Researcher: The target is a DinB-like domain-containing protein from an Anaerolineales bacterium: MESLSIFQGNRGYIERVIGSLSDEQMLAMSDGFDNNIAWNLGHLIVVQQSLIYRLSGLDTLTSRTHVAQFSPGTSPADWKKSPNMAELRSLLTESTKKATADAQARVFETAVYTPYTTTTNFDLPTFADAINFNLYHEGLHFGAIMALRNLVK

The starting minibinder is: SSDDEIEKELEERFKDWLQKDKQNVFLLMYSIIMFFPGKKISPRIQKFLFKLAEKIKDPEQRKIFKEHLKIFFEVMQSN

Predicted complex (target, then binder):
């Protein structure tokens, strides 16, 4: 499936970039940005879990703490405590493995998808729409991670 | 690579997308985003992308693409 291959490729890029960064670099705030690498990473994971799993009536890998820290509208300035970085790094790997395995096992074909409208007022009436929007959204936040990476060196 | 080369590459990606049997505006956005990983996008290229957007025939897809171009430029462009 083309969308799964794109997802896996993009997650591979994210893992390689994140693997080259210290926790300090990921948590650093840079001039001109309201967020950091850690936030963008947590955000793309939380949104993927929401769009693909929660909207399908399936359990997510994300905790209430992850949702509170990384959901749309949040920022590092509002964090009451810093993210657990080892947990966040593990979540990237585990969310990728689970989504890959579930897609291969055709889990989403029997799930009941709930149509959704994004915070930017864009309708996702089918699961395929959610998949394609998520690919775009992960790419967007990977681009943000790359821009921030150039600054934290 | 010059802005001329960048415009040529973007035009080719857009032409390829326009020829697809099933067009998904977010896959087009993804293709464009991955062309610029971590790079600032010049005002000339931003304007060119909005010009290319006018070639999207479906008014709703065109509106969505333009809105998400703005989001992309904001995410990639600091103050």
């Amino acid at each position: 499936m083309e969308s799964l291959s794109i997802f896996q490729g993009n997650r591979g890029y994210i893992e390689r970039v994140i693997g080259s960064l210290s926790d300090e670099q990921m948590l650093a705030m840079s001039d001109g940005f309201d967020n950091n690498i850690a936030w963008n990473l947590g955000h793309l994971i939380v949104v993927q879990q929401s769009l693909i799993y929660r909207l399908s009536g399936l359990d997510t890998l994300t905790s209430r703490t992850h949702v509170a820290q990384f959901s749309p509208g949040t920022s590092p300035a509002d964090w009451k405590k810093s993210p657990n970085m080892a947990e966040l790094r593990s979540l990237l790997t585990e969310s990728t493995k689970k989504a890959t395995a579930d897609a291969q096992a055709r889990v989403f074909e029997t799930a009941v998808y709930t149509p959704y409208t994004t915070t930017t007022n864009f309708d996702l009436p089918t699961f395929a729409d959610a998949i394609n929007f998520n690919l775009y959204h992960e790419g967007l936040h990977f681009g943000a991670i790359m821009a921030l990476r150039n600054l934290v060196k | 690579s010059s802005d001329d080369e960048i415009e040529k590459e973007l035009e080719e990606r857009f032409k390829d997308w326009l020829q697809k049997d099933k067009q998904n505006v977010f896959l087009l956005m993804y293709s464009i985003i991955m062309f610029f990983p971590g790079k600032k996008i010049s005002p000339r290229i931003q304007k060119f992308l909005f010009k290319l957007a006018e070639k999207i025939k479906d008014p709703e897809q065109r509106k969505i693409f333009k809105e998400h171009l703005k989001i992309f430029f904001e995410v990639m462009q600091s103050n």

Modeller: All structures and binding effects discussed here are computed predictions, not experimental findings.

Researcher: Is the binder mutant S31→R + P37→L predicted to hold the target more tightly?

Modeller: Seemingly yes, and it becomes the current lead. S31 has no stable contact, whereas R31 forms a salt bridge with target E2. P37 only grazes target M146, while L37 nestles against target Y13, F142 and M146, although binder M34 loses F142. Either edit could explain the gain.

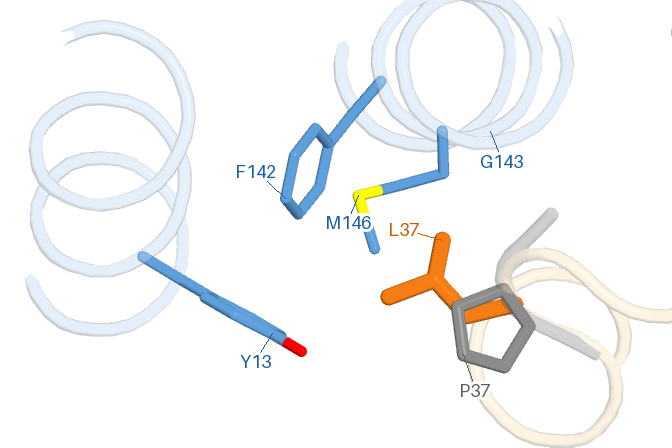
P37→L is shown with the old side chain gray, the new one orange, and target Y13, F142, G143 and M146 blue. These views use one predicted model apiece and draw its polar contacts as dashes; a bond that most other predictions lack is treated as absent in the text.

Researcher: Does I33→A improve modelled binding, or is it a liability?

Modeller: It's a severe predicted liability. I33 covers target Y136, G139 and L140, and with alanine no reliable bound arrangement emerges. A lone methyl group probably leaves that hydrophobic patch underfilled.

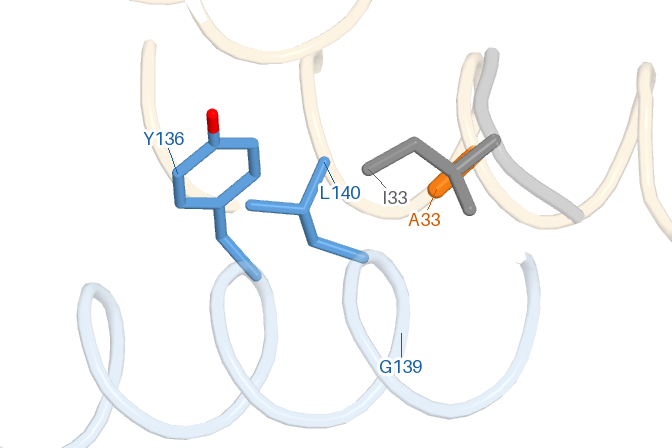
I33→A is shown with target Y136, G139 and L140.

Researcher: Does Y30→S impair predicted binding?

Modeller: Yes, heavily. The current lead's Y30 lies across target I6, Y136 and G139, while the mutant cannot be placed with confidence. Serine is presumably too short to span that surface.

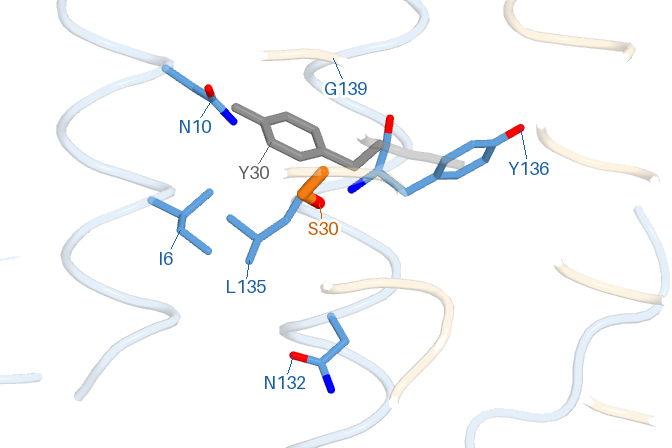
Y30→S appears among target residues including I6, Y136 and G139.

Researcher: Would F72→E be expected to bind less well than the current lead?

Modeller: Yes, far less well. F72 rests on target L140, and the mutant has no convincing docked position. Putting a charge against leucine is likely to be costly.

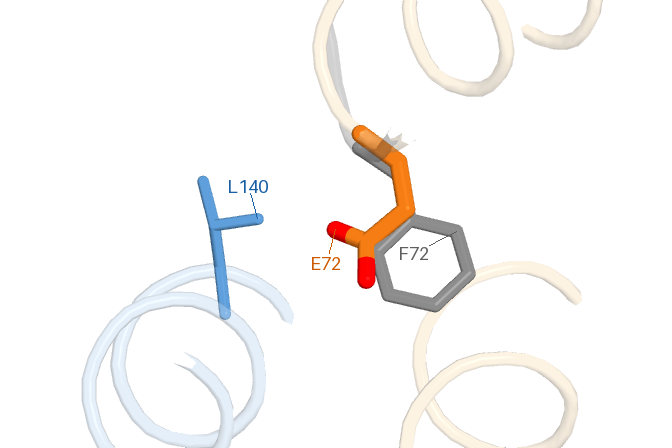
F72→E is laid onto the earlier design's pose beside target L140.

Researcher: Does L27→F + E67→D grip the target more tightly?

Modeller: Seemingly not; its predicted grip loosens sharply. Beforehand, L27 sits against target N132 and E67 brushes target F122. Afterwards the binder's placement is uncertain, so contacts cannot tell us which edit is responsible.

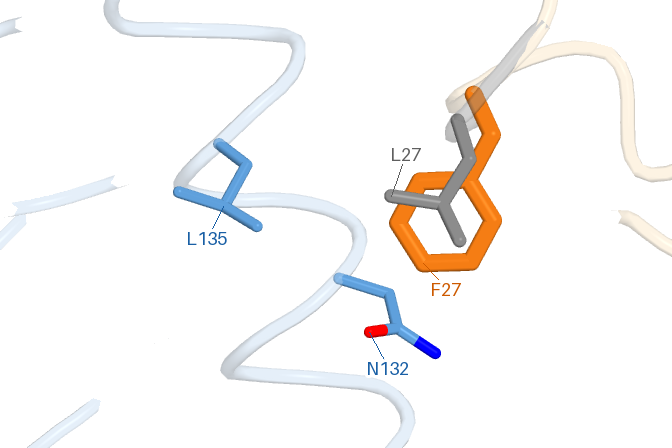
L27→F is shown with target N132 and L135.

Researcher: Is Y30→V + F72→M an improvement or a liability?

Modeller: A major liability in the prediction, leaving no dependable pose. The pair removes the ring lying on target I6, Y136 and G139 and the ring on target L140. This mutant cannot separate their effects.

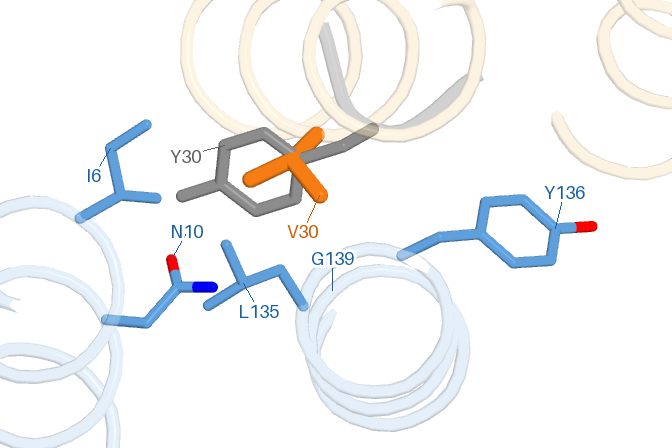
Y30→V appears beside target I6, N10, L135, Y136 and G139.

Researcher: Does Y30→F + N79→G impair binding?

Modeller: Yes, predicted binding suffers greatly, and the complex is unresolved. Phenylalanine retains the ring that meets target I6, Y136 and G139 but lacks the hydroxyl. The binder's terminal N79 only skims target G32, so I suspect the hydroxyl matters, though neither edit is isolated.

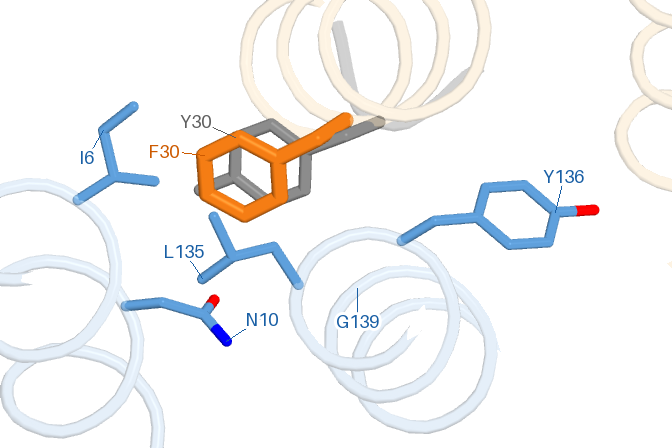
Y30→F is shown with target I6, N10, L135, Y136 and G139.

Researcher: Would N24→S bind less well than the current lead?

Modeller: No, it is predicted to bind better, and the edit is kept. Both side chains at this binder loop position make only glancing contact with target N132, so the contacts leave the gain unexplained.

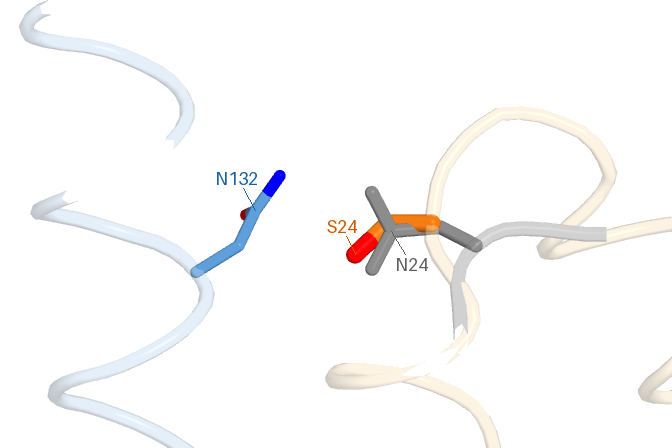
N24→S appears next to target N132.

Researcher: Does the M29→K mutant hold on more tightly?

Modeller: Seemingly not; its modelled hold is far weaker, with no trustworthy placement. M29, in the binder's second helix, leans on target Y136. Lysine is similarly long, but its charge is probably hard to bury there.

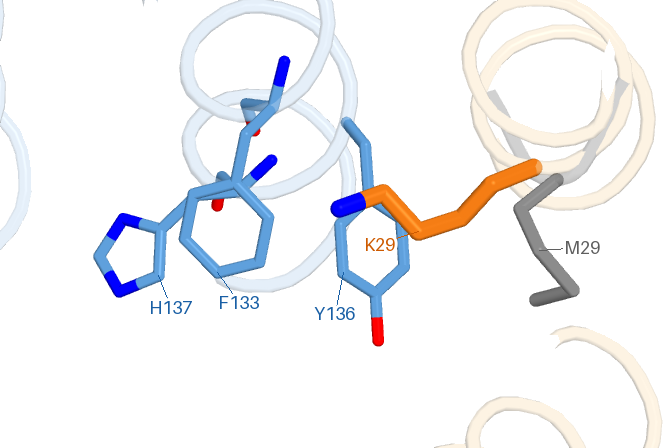
M29→K is overlaid on the earlier design's pose with target F133, Y136 and H137.

Researcher: Does Y30→D help binding or hurt it?

Modeller: It hurts predicted binding badly, and no clear pose remains. A short, charged aspartate is unlikely to replace the ring's packing on target I6, Y136 and G139. The mutants at this position together suggest a need for tyrosine's ring, and perhaps its hydroxyl.

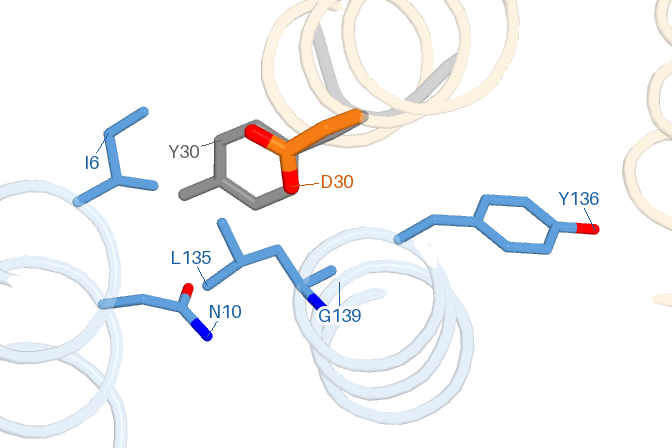
Y30→D is overlaid on the earlier design's pose near target I6, Y136 and G139.

Researcher: Does L27→F + I33→L impair binding?

Modeller: Yes, the predicted loss is large. L27 meets target N132 and I33 meets target Y136, G139 and L140, but the mutant has no credible fit. Phenylalanine's bulk, leucine's different branching or both may be responsible.

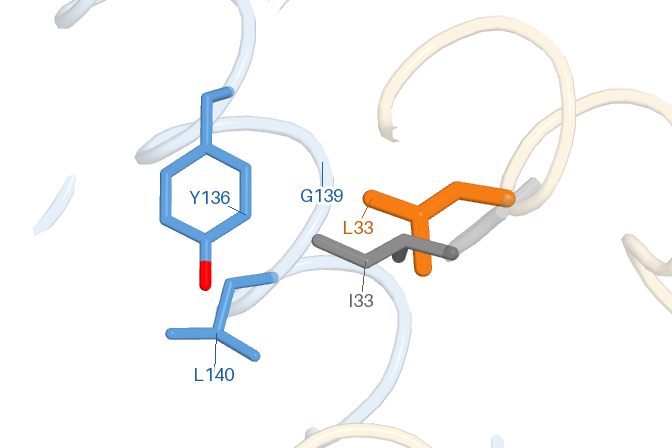
I33→L is shown against target Y136, G139 and L140.

Researcher: Would V75→L + S78→L bind less well than the current lead?

Modeller: Yes, much less well, by prediction. V75 contacts target L140 and A144, whereas L75 keeps only L140. S78 sits against target G32, while L78 finds no lasting partner. The larger side chains may fit poorly, though their separate effects are unknown.

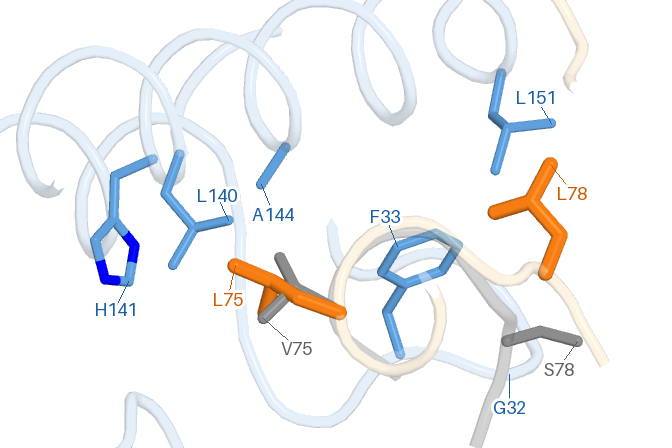
V75→L + S78→L is shown with target residues including G32, F33, L140 and A144.

Researcher: Does Q46→K + S78→N tighten the grip?

Modeller: Seemingly yes; predicted binding improves, and both edits join the current lead. Binder position 46 has no persistent target contact before or after. N78 trades serine's packing on target G32 for light touches on G32 and F33. These contacts offer no clear explanation, and neither edit can take sole credit.

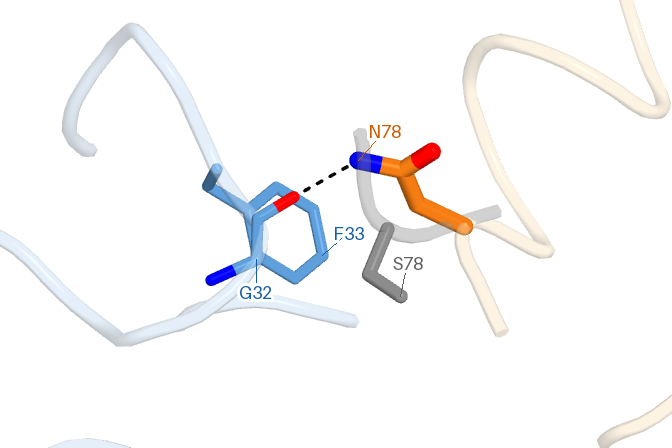
S78→N appears beside target G32 and F33.

Researcher: Does F72→M alone improve binding, or is it a liability?

Modeller: It improves computed binding and is carried forward. Methionine preserves phenylalanine's contact with target L140, although binder Y30 loses a contact with target L135. A flexible, uncharged hydrophobic chain may settle better here. This points to Y30→V as the trouble in the earlier pair, though the background has changed.

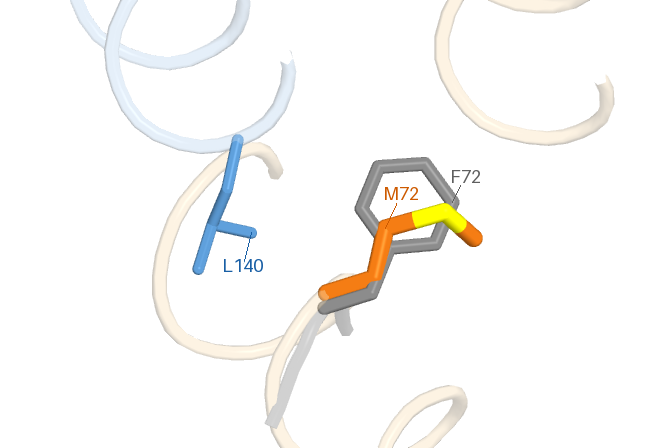
F72→M is shown against target L140.

Researcher: Does S24→Y impair binding?

Modeller: Yes, modelled binding is impaired. In the current lead, S24 now hydrogen-bonds to target N132. Tyrosine merely brushes target D129 and N132, and the salt bridge from binder R31 to target E2 disappears. With serine also outperforming asparagine, this position seems to prefer a small side chain.

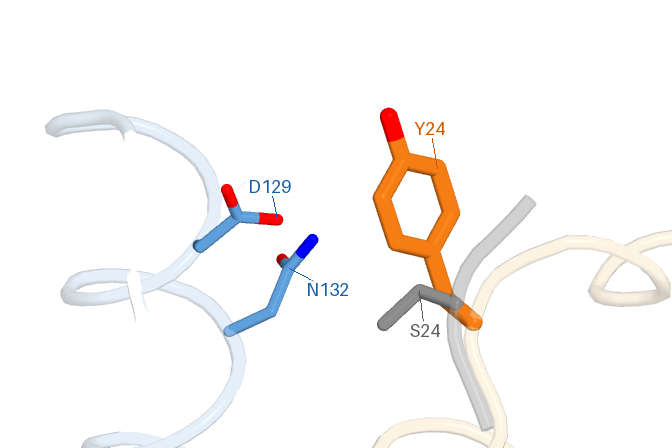
S24→Y appears with target D129 and N132.

Researcher: Would L27→F by itself bind less well than the current lead?

Modeller: Yes, it is expected to bind less well. F27 keeps leucine's contact with target N132 and adds L135. However, binder S24 loses its hydrogen bond to N132, binder F26 loses its packing there, and binder Y30 leaves target G139. The ring apparently gains contact at its neighbours' expense.

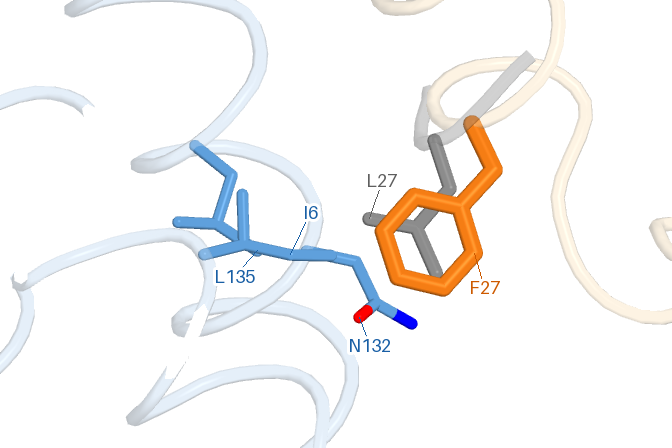
L27→F is shown with target I6, N132 and L135.

Researcher: Does the K20→Q mutant hold the target more tightly?

Modeller: Seemingly not; its predicted grip stays similar, so K20 remains. Glutamine gives up lysine's salt bridge to target E2 without finding another partner, and binder F26 loses contact with target N132. That bridge may be dispensable because binder R31 also pairs with E2.

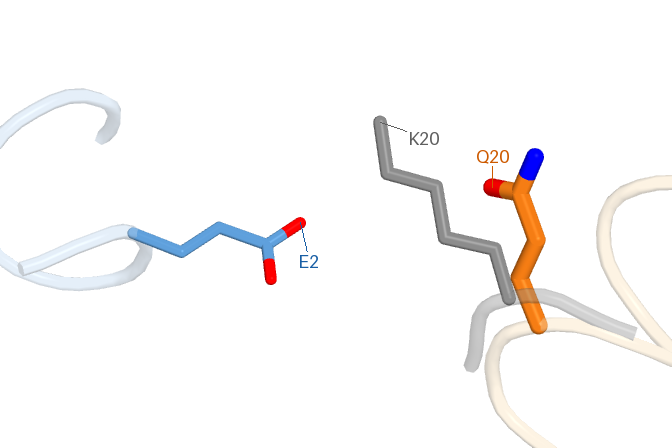
K20→Q appears beside target E2.

Researcher: Which design comes out best overall?

Modeller: The one carrying N24→S + S31→R + P37→L + Q46→K + F72→M + S78→N. It is predicted to bind far better than the start, with a confidently modelled interface.

Its sequence is: SSDDEIEKELEERFKDWLQKDKQSVFLLMYRIIMFFLGKKISPRIKKFLFKLAEKIKDPEQRKIFKEHLKIMFEVMQNN

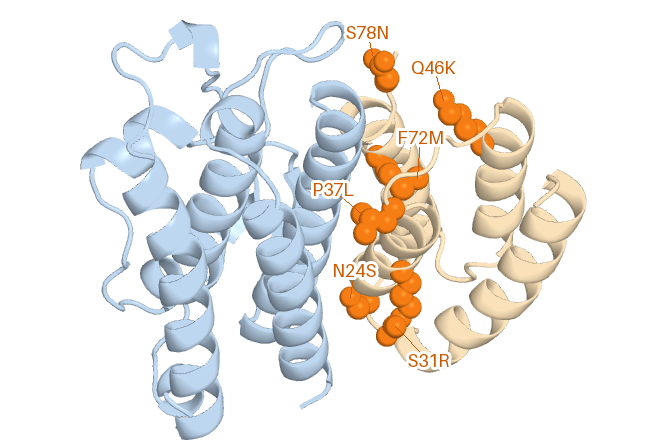
The final complex shows the target in pale blue, the binder in pale orange, and side chains that differ from the start as orange spheres.

Researcher: What does this target want from a binder?

Modeller: The predictions favor closely fitted hydrophobic packing around target Y136, G139 and L140. The binder's second helix supplies F26, M29, Y30 and I33. Its fourth helix adds M72, V75 and M76 against L140, with H68 hydrogen-bonding to Y136.

Around that core, they favor a small polar side chain at binder position 24 and leucine over phenylalanine at 27, both facing target N132. Binder R31 near target E2 and L37 on target Y13, F142 and M146 are favored as a pair.

They disfavor charges at binder positions 29, 30 and 72, shrinking Y30 or I33, bulky rings at 24 or 27, and leucines at 75 and 78 together. Tyrosine is the safest choice at 30, since every mutant replacing it has much weaker predicted binding.